# Shaping a nanobody against an Agromyces HAD domain-containing protein

Target, a HAD domain-containing protein from Agromyces: MKLTRILLDIDGTLTSPGAASVWGGELQKATIFVAPYSRADEARIIVEWSPRAIDAIRRIAVRPDVAVAWFSTWGAQAHSVFAPLVGLPEIRYAVLPPNDPLAQTAAWKYVAIADEIFRGSPPLIVIDDRLDDSVLAGIRARAREFGSRFHVVRPDPMVGITPGEVDRITAWVERD

Starting nanobody, numbered sequentially along the chain: EVQLVESGGGLVQAGGSLRLSCVASGITISRRVMAWYRQPPGNERDWVATIHLGLTLYADSVKGRFTVSRDNAKNTLYLQMNSLEPEDTATYYCWDKLSDIWGQGTLVTVSS

The predicted pose of the binder on its target:
């Protein structure tokens, strides 16, 4: 059975203030106390999400032909805090972000994407709102070199992932 | 170490029912994506059913006849199989998606 790998961001993808405009319904929100992975202090943060968007992602994540991995500056707290809060399954993280906040630029994500492509041919989908087109062109060329199918979904961070984007992901999983 | 142990397989006549069990150790299955697969003789493993919290999904070939469930207190996954057909003859496996660990399988034989 073919396995599609999905790298999944949180902020600007699953948590966005305008998600209700594309999913309908009401946002859920919670105030939580977390120590961000890159800081020692607890922080009070407000998390907002569309239950409908989360359910759509959960339906992809539970598919037998899909392996989702966290790809977020939330680091280990994507698993320990975010997933149980919103009702997503236990999901491994692809790579932990650097501890140093200045090192948490998009560069560590691009390196991780390139490594995933180098390691294998199974299809790779990256869902992240903040990937630069010029760097993506280089990654796509590398994917063609290794015969890897590579897709990117870049949600508008003001609305997050949309129903149309979920449909596109599902179509790729089913074709690949 | 994660272990999954299936049981409940056997010989049954077409139209009959069986309930399979999968006891998990080394993990707590309550929030895990767990699935049942089956491998008919001489064929590849086919997906049967998936469960996550209150979400259940089924292959078209078993919808309406099979029900996946779990008992979190016993850390046990179940597959209730009703209206069995000879085409359901297979070794049935449980699978924990996160760890990619499989059980040893339990054989179900449906005679006509």
């Amino acid at each position: 059975m073919k396995l599609t790998r999905i790298l999944l961001d949180i902020d600007g993808t699953l948590t966005s203030p305008g998600a209700a405009s594309v999913w309908g319904g009401e946002l859920q929100k919670a105030t939580i106390f977390v120590a961000p992975y890159s800081r020692a202090d607890e922080a009070r943060i407000i998390v907002e999400w569309s239950p409908r968007a989360i359910d759509a992602i959960r339906r992809i994540a539970v598919r037998p032909d899909v392996a989702v991995a966290w790809f977020s500056t939330w680091g280990a707290q994507a698993h320990s805090v975010f997933a149980p809060l919103v009702g997503l399954p236990e999901i491994r993280y692809a790579v932990l972000p650097p501890n140093d906040p200045l090192a948490q630029t998009a560069a560590w994500k691009y390196v991780a994407i390139a490594d995933e492509i180098f390691r294998g041919s199974p299809p790779l989908i990256v869902i992240d709102d903040r990937l630069d087109d010029s760097v993506l062109a280089g990654i796509r060329a590398r994917a063609r070199e290794f015969g890897s199918r590579f897709h990117v979904v870049r949600p508008d961070p003001m609305v997050g992932i949309t129903p149309g984007e979920v449909d596109r992901i599902t179509a790729w999983v089913e074709r690949d | 170490e994660v272990q999954l142990v299936e049981s409940g397989g056997g010989l049954v006549q077409a139209g009959g029912s069986l309930r399979l069990s999968c006891v998990a150790s080394g993990i707590t299955i309550s929030r895990r994506v767990m699935a049942w697969y089956r491998q008919p003789p001489g064929n590849e493993r086919d997906w049967v059913a998936t469960i996550h919290l209150g979400l259940t999904l089924y292959a078209d070939s078993v919808k309406g006849r099979f029900t996946v469930s779990r008992d979190n207190a016993k850390n046990t996954l179940y597959l209730q199989m009703n209206s069995l057909e000879p085409e359901d003859t297979a070794t049935y496996y449980c699978w924990d998606k996160l760890s990619d660990i499989w059980g040893q399988g339990t054989l179900v034989t449906v005679s006509s």

All structures and outcomes described here are computed predictions, plausible but never checked by measurement.

## CDR1 and CDR2

What does Arg31Ser+Arg32Tyr+Leu55Glu+Leu57Met do to the starting nanobody, the first parent?

Result: Predicted affinity is lower, and the parent stays. The swaps remove Arg32's salt bridge to target Glu90 and put a charge where Leu55 lies against target Arg58, Arg59 and Val62. Either could hurt, but the mutant cannot be placed reliably, so its contacts are unknown.

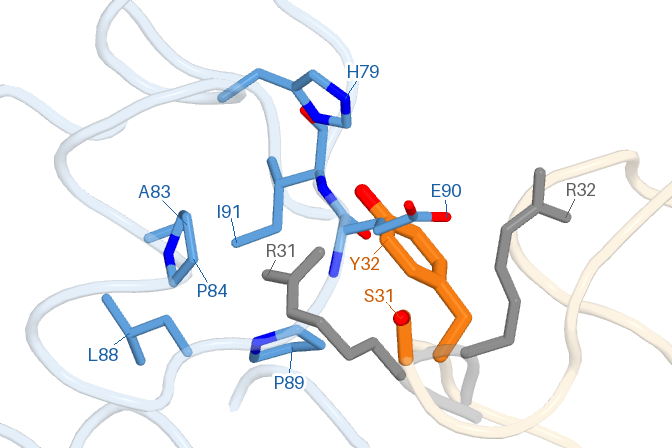
Arg31Ser+Arg32Tyr overlaid on the parent's pose near target Pro84 and Glu90, with old side chains gray, new ones orange and target residues blue. Dashes in these pictures mark polar contacts in a single prediction; only those that persist from model to model count as bonds in the text.

How does Met34Ile+His52Tyr compare with the parent?

Result: The mutant has lower predicted affinity and is dropped. The parent's His52 hydrogen-bonds to target Arg58 and nestles against target Val62, Leu88 and Pro89, while Met34 makes no lasting contact. Tyrosine may fit poorly at 52, though the mutant's placement is too uncertain to tell.

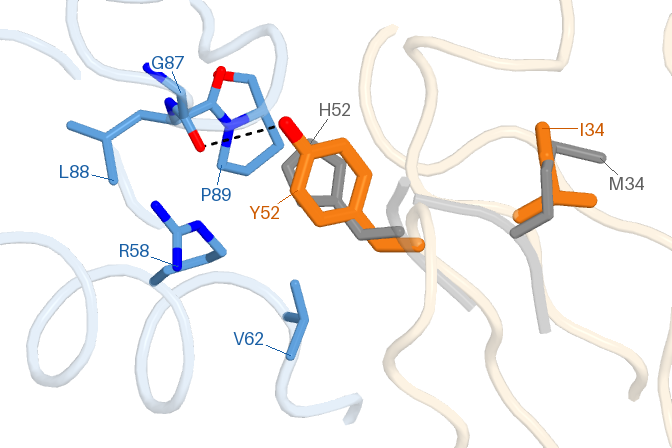
Met34Ile+His52Tyr, with target Arg58, Val62, Leu88 and Pro89.

What follows from Val33Tyr+Leu55Ile?

Result: Predicted affinity falls, so neither swap is kept. Binder Val33 rests on target Val62 and Pro89, a nonpolar patch where a bulky ring may lack room. With no dependable pose and Leu55 also changed, the cause stays open.

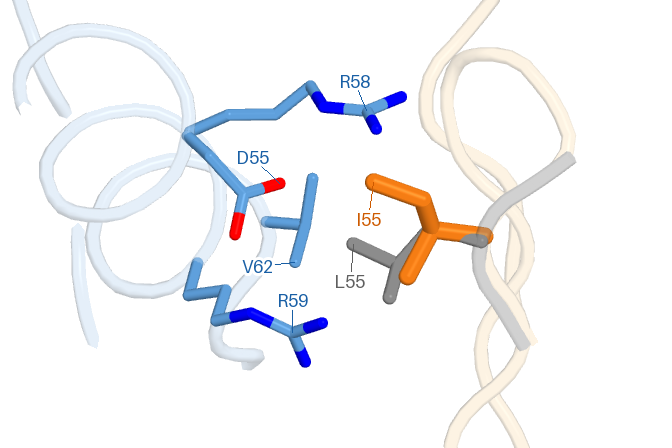
Leu55Ile overlaid on the parent's pose beside target Arg58, Arg59 and Val62.

## CDR3 and its neighboring loops

What is the effect of Trp95Asn, at the base of CDR3?

Result: Predicted affinity is higher, and this mutant becomes the parent. The tryptophan only grazes target Pro64, and the smaller, polar asparagine has no persistent partner on the target. The contacts do not explain the gain.

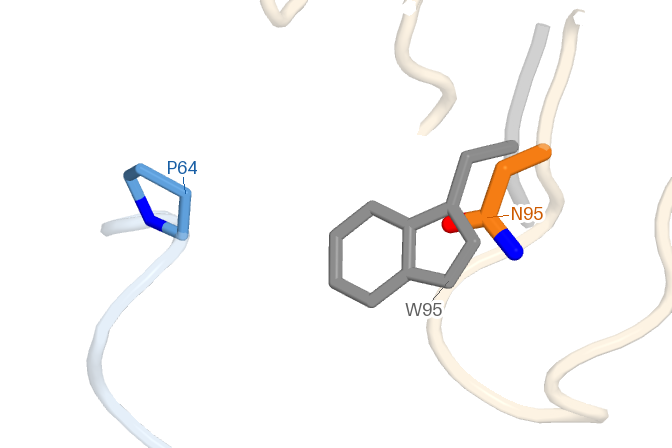
Trp95Asn, shown with target Pro64.

How does this parent respond to Val33Ile+His52Tyr+Lys97Gln+Asp100Gln?

Result: Predicted affinity is far lower, and the parent stands. Binder Lys97 hydrogen-bonds to the target backbone at Arg63 and Val66, which a shorter, neutral glutamine may not reach. Binder positions 33 and 52 also grow beside target Val62 and Pro89, whereas Asp100 has no stable contact to lose. The mutant's pose is unresolved, and no swap can be singled out.

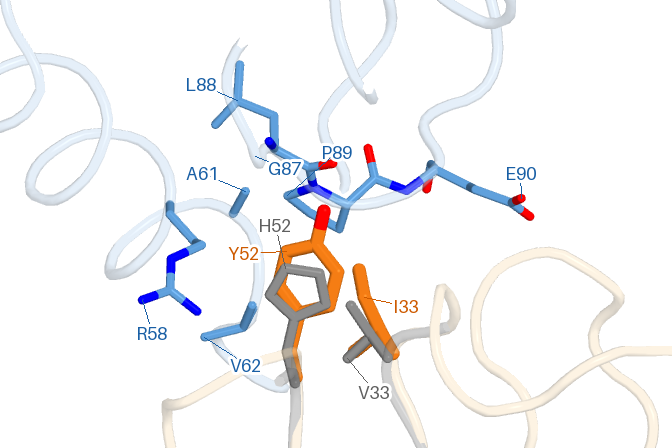
Val33Ile+His52Tyr overlaid on the parent's pose near target Arg58, Val62 and Pro89.

What happens with Leu53Arg+Leu98Phe?

Result: Predicted affinity rises, and both swaps carry forward. In CDR3, Leu98 touches target Glu90 and Arg92, whereas Phe98 lies against target Pro89, Glu90 and Ile91. Binder Lys97 also gains contact with target Val62. Position 53 only skims target Arg58 and Gly87 with either residue, so the broad aromatic ring is a plausible contributor, though it is not tested alone.

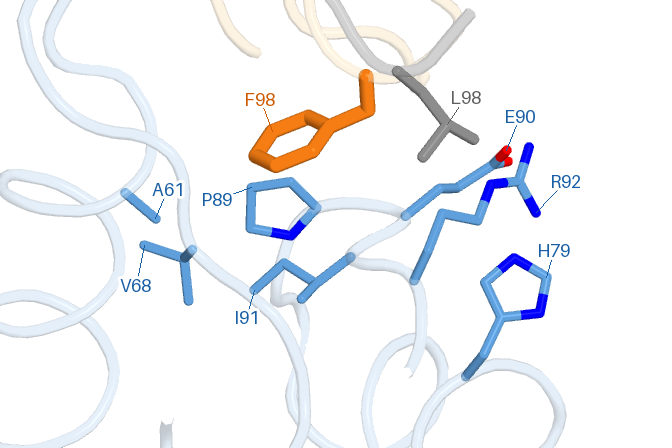
Leu98Phe among target Pro89, Glu90, Ile91 and Arg92.

## Around target Arg58 and Val62

Does Leu57Tyr, in CDR2, raise or lower predicted affinity?

Result: It lowers it greatly and is discarded. Binder Leu57 just brushes target Val62. The larger tyrosine may be hard to accommodate among this parent's side chains, but there is no trustworthy pose to confirm that.

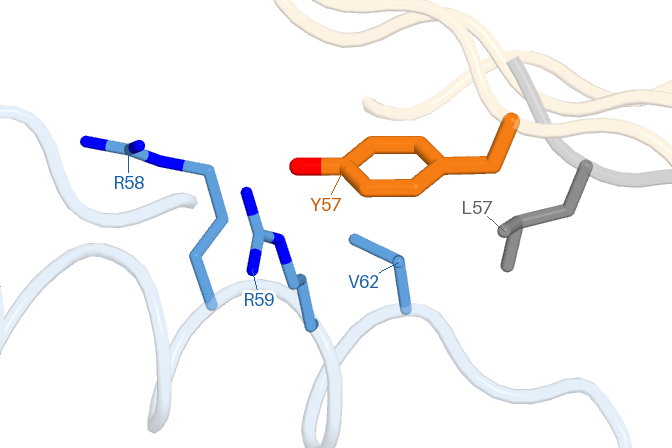
Leu57Tyr beside target Arg58, Arg59 and Val62.

How does Thr50Tyr+Leu55Ile+Lys97Ala+Phe98Ile fare?

Result: With much lower predicted affinity, it is set aside. Alanine cannot make Lys97's side-chain hydrogen bonds, Phe98Ile removes the ring next to target Pro89 and Ile91, and Thr50Tyr adds bulk near target Val62. Any of these, or Leu55Ile, could contribute, and the new contacts cannot be read reliably.

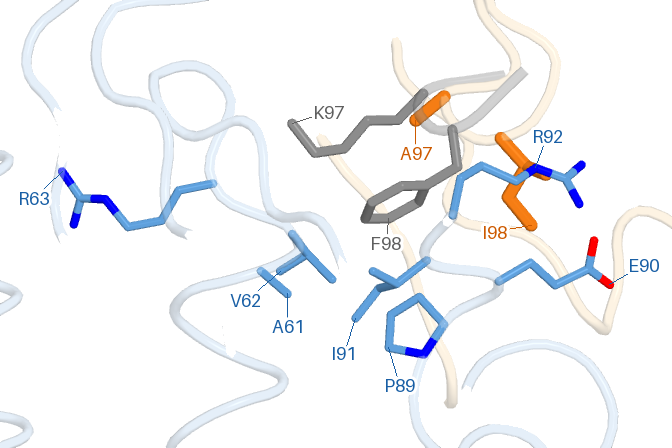
Lys97Ala+Phe98Ile overlaid on the parent's pose near target Val62, Arg63, Glu90 and Ile91.

What does His52Phe do?

Result: Predicted affinity drops sharply, and the parent is retained. Phenylalanine keeps histidine's contacts with target Arg58, Val62 and Pro89 and adds Leu88, but the hydrogen bonds to Arg58 vanish. Elsewhere, binder Arg31 meets target Glu90, and target Val62 gains binder Leu55 but loses Lys97. In this parent, the extra packing apparently fails to repay those losses.

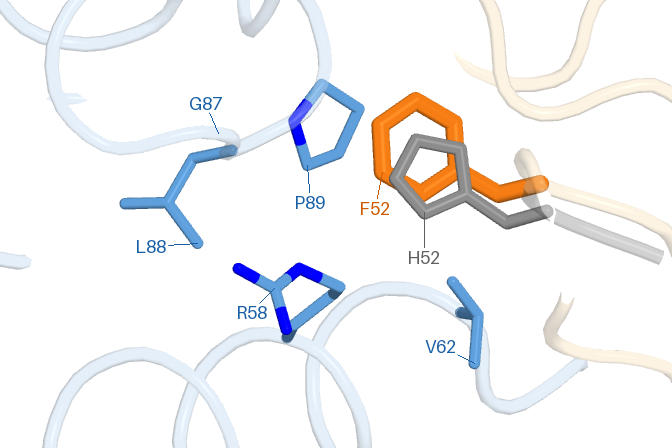
His52Phe among target Arg58, Val62, Leu88 and Pro89.

What comes of pairing the swaps as His52Phe+Leu57Tyr?

Result: The pair is far lower in predicted affinity and is not kept. The binder gives up histidine's polar link to target Arg58, and tyrosine evidently does not compensate here. The mutant's position on the target remains uncertain.

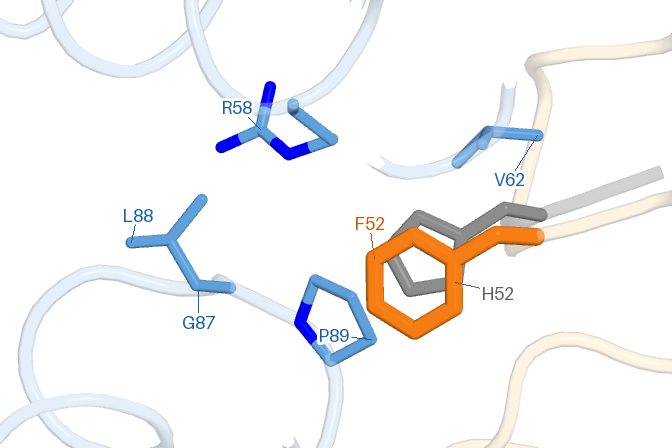
His52Phe, with target Arg58, Val62 and Pro89.

How does Leu55Ile compare with the parent?

Result: Predicted affinity is much lower, so leucine stays. Both isomers lean on target Arg58 and Arg59, leaving the loss unexplained by contacts. Isoleucine branches closer to the backbone, which might suit this version of CDR2 poorly.

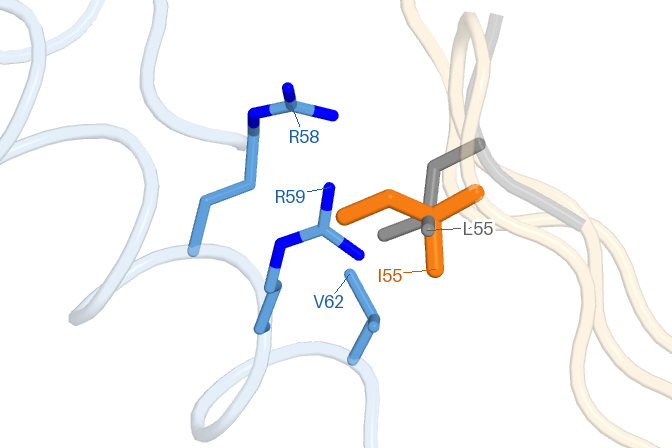
Leu55Ile beside target Arg58, Arg59 and Val62.

What about Leu55Ile+Leu57Tyr?

Result: This mutant also has far lower predicted affinity and is dropped. It reshapes the binder surface facing target Arg58, Arg59 and Val62, but yields no reliable pose to show why that costs so much.

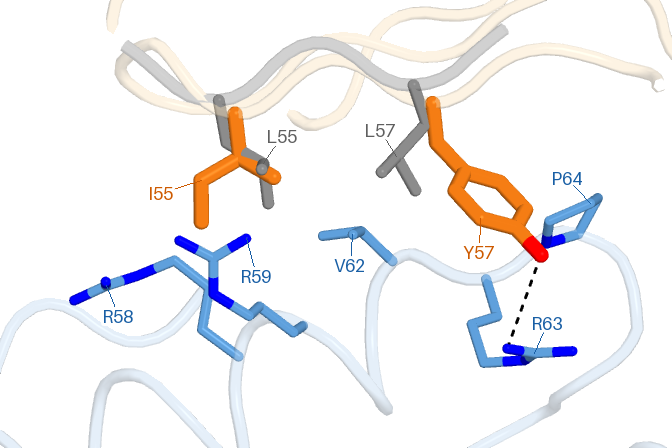
Leu55Ile+Leu57Tyr, with target Arg58, Arg59, Val62 and Pro64.

What happens with Thr28Ser+His52Phe+Leu55Ile+Leu57Tyr?

Result: Predicted affinity is higher, making this the new parent. Binder Phe52 again trades hydrogen bonds to target Arg58 for contact with target Leu88, and Ile55 now reaches target Val62. Tyr57 hydrogen-bonds to the backbone of target Arg59 and lies along Val62, Arg63 and Pro64. Binder Thr50 also settles against target Val62, and binder Arg31 meets target Glu90, with a hydrogen bond between their backbones. Binder Lys97 and Phe98 lose touch with target Val62 and Pro89, respectively.

Each CDR2 swap is harmful alone, as are both tested pairs, so the three side chains may fit only as a set. Position 28 makes no lasting contact before or after, but an indirect role for Thr28Ser cannot be excluded.

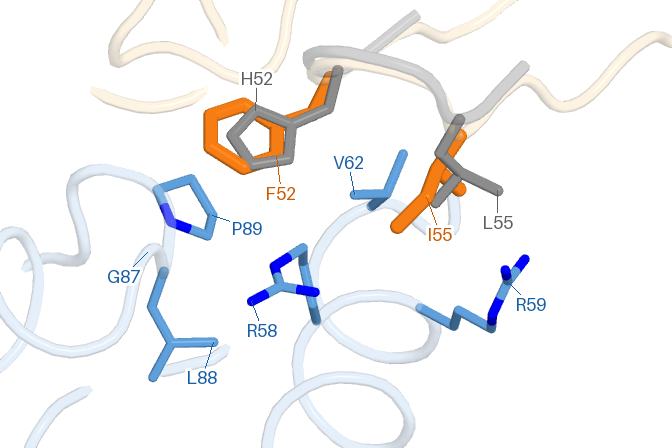
His52Phe+Leu55Ile, with target Arg58, Arg59, Val62 and Pro89.

## CDR3 and the target backbone

What does the reversal Asn95Trp do in this parent?

Result: It gives higher predicted affinity and is carried forward. Neither residue holds a contact with the target, so the interface offers no explanation. Since the opposite swap helps an earlier parent, the preference here probably depends on the rest of the binder.

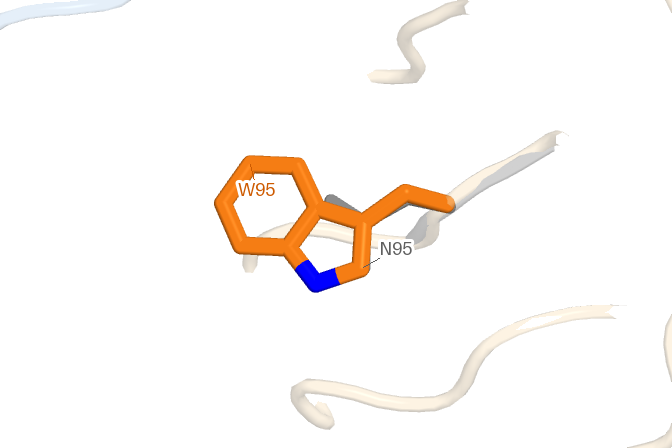
Asn95Trp, with no target residue near enough to draw.

How does Tyr57Leu+Lys97Arg fare?

Result: Predicted affinity falls steeply, and the parent stays. Leu57 keeps contact with target Val62 but loses target Arg63, Pro64 and the hydrogen bond to Arg59. Arg97 bonds to the target backbone at Ala61, Val62 and Arg63, where this parent's lysine reaches Ala61, Arg63 and Val66. Binder Arg31 picks up target Pro84. The lost ring, the shifted bonds or both may be responsible.

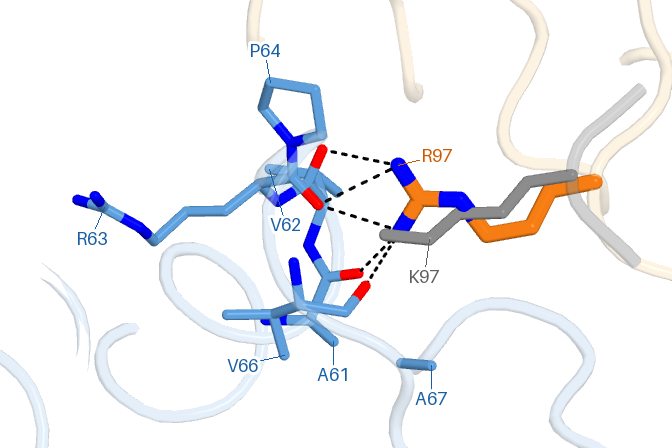
Lys97Arg beside target Ala61, Val62, Arg63 and Val66.

## Around target Pro89

What is the effect of Arg53Leu+Tyr57Asp+Lys97Gln+Phe98Leu?

Result: Far lower predicted affinity rules this mutant out. Replacing Arg53 removes a positive charge close to target Arg58, but also a side chain bonded to the backbone of target Gly87. Tyr57 and Lys97 are gone too, as is Phe98, which here touches target His79, Glu90, Ile91 and Arg92. The losses probably add up, although no pose is firm enough to show it.

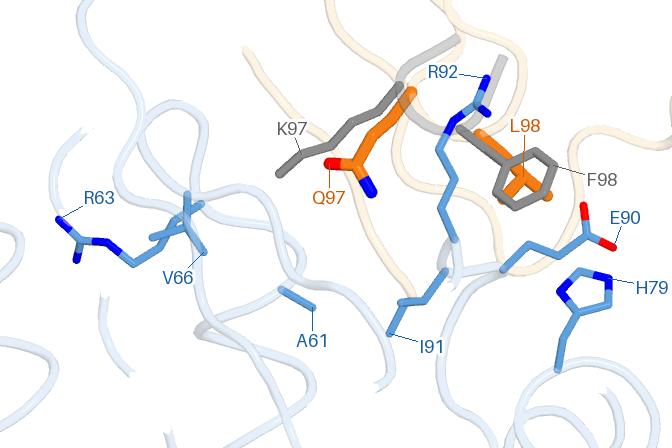
Lys97Gln+Phe98Leu overlaid on the parent's pose near target Arg63, Val66, His79 and Ile91.

What does Val33Leu do in CDR1?

Result: Predicted affinity is much lower, and valine is kept. Binder Val33 sits against target Val62 and Pro89, while the mutant cannot be positioned with certainty. Leucine is also nonpolar but longer, suggesting that size and shape matter here.

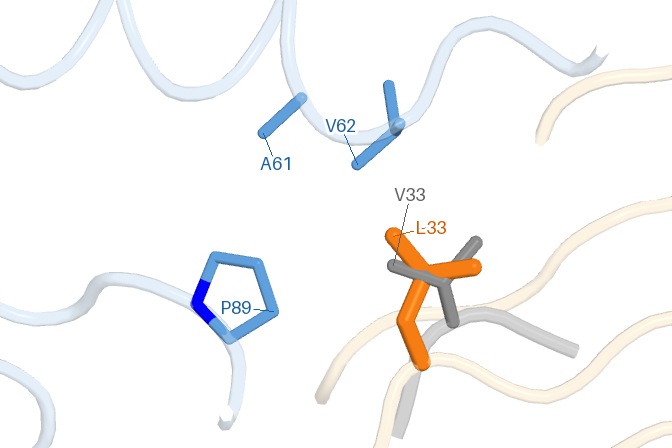
Val33Leu beside target Ala61, Val62 and Pro89.

## The whole interface

The best design carries Thr28Ser+His52Phe+Leu53Arg+Leu55Ile+Leu57Tyr+Leu98Phe, with Trp95 restored. Its interface is modelled with confidence, and its predicted affinity is far higher than the starting nanobody's.

Its sequence: EVQLVESGGGLVQAGGSLRLSCVASGISISRRVMAWYRQPPGNERDWVATIFRGITYYADSVKGRFTVSRDNAKNTLYLQMNSLEPEDTATYYCWDKFSDIWGQGTLVTVSS

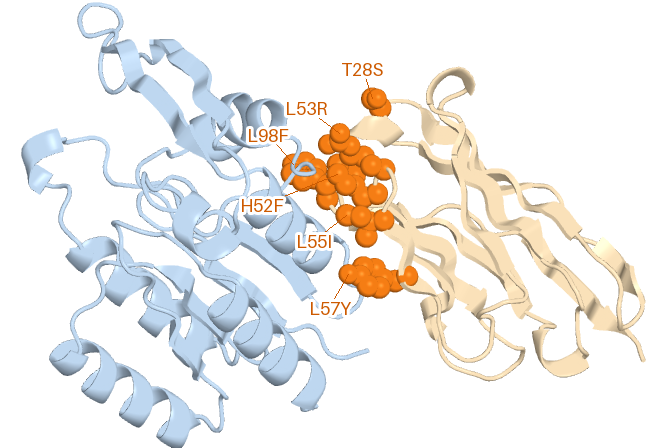
The final complex, with the target pale blue, the binder pale orange and side chains that differ from the start as orange spheres.

The predictions favor a binder that covers target Val62 and Pro89 with closely fitted, largely nonpolar side chains: a small Val33, plus aromatic Phe52, branched Ile55 and hydrogen-bonding Tyr57 as a set. Around that core, they favor a long donor, Lys97, for the target backbone at Ala61, Arg63 and Val66, and an aromatic Phe98 beside target His79 and Ile91. In the best model, binder Arg31 and Arg32 form salt bridges with target Glu90, Arg53 bonds to target Gly87, and framework Trp47 rests on target Met1 and Pro64.

They disfavor larger residues at binder position 33 and piecemeal changes at 52, 55 and 57. Tyrosine at 52 and replacements for Arg31, Arg32, Lys97 or Phe98 also look best avoided, though that evidence comes only from mutants with several swaps.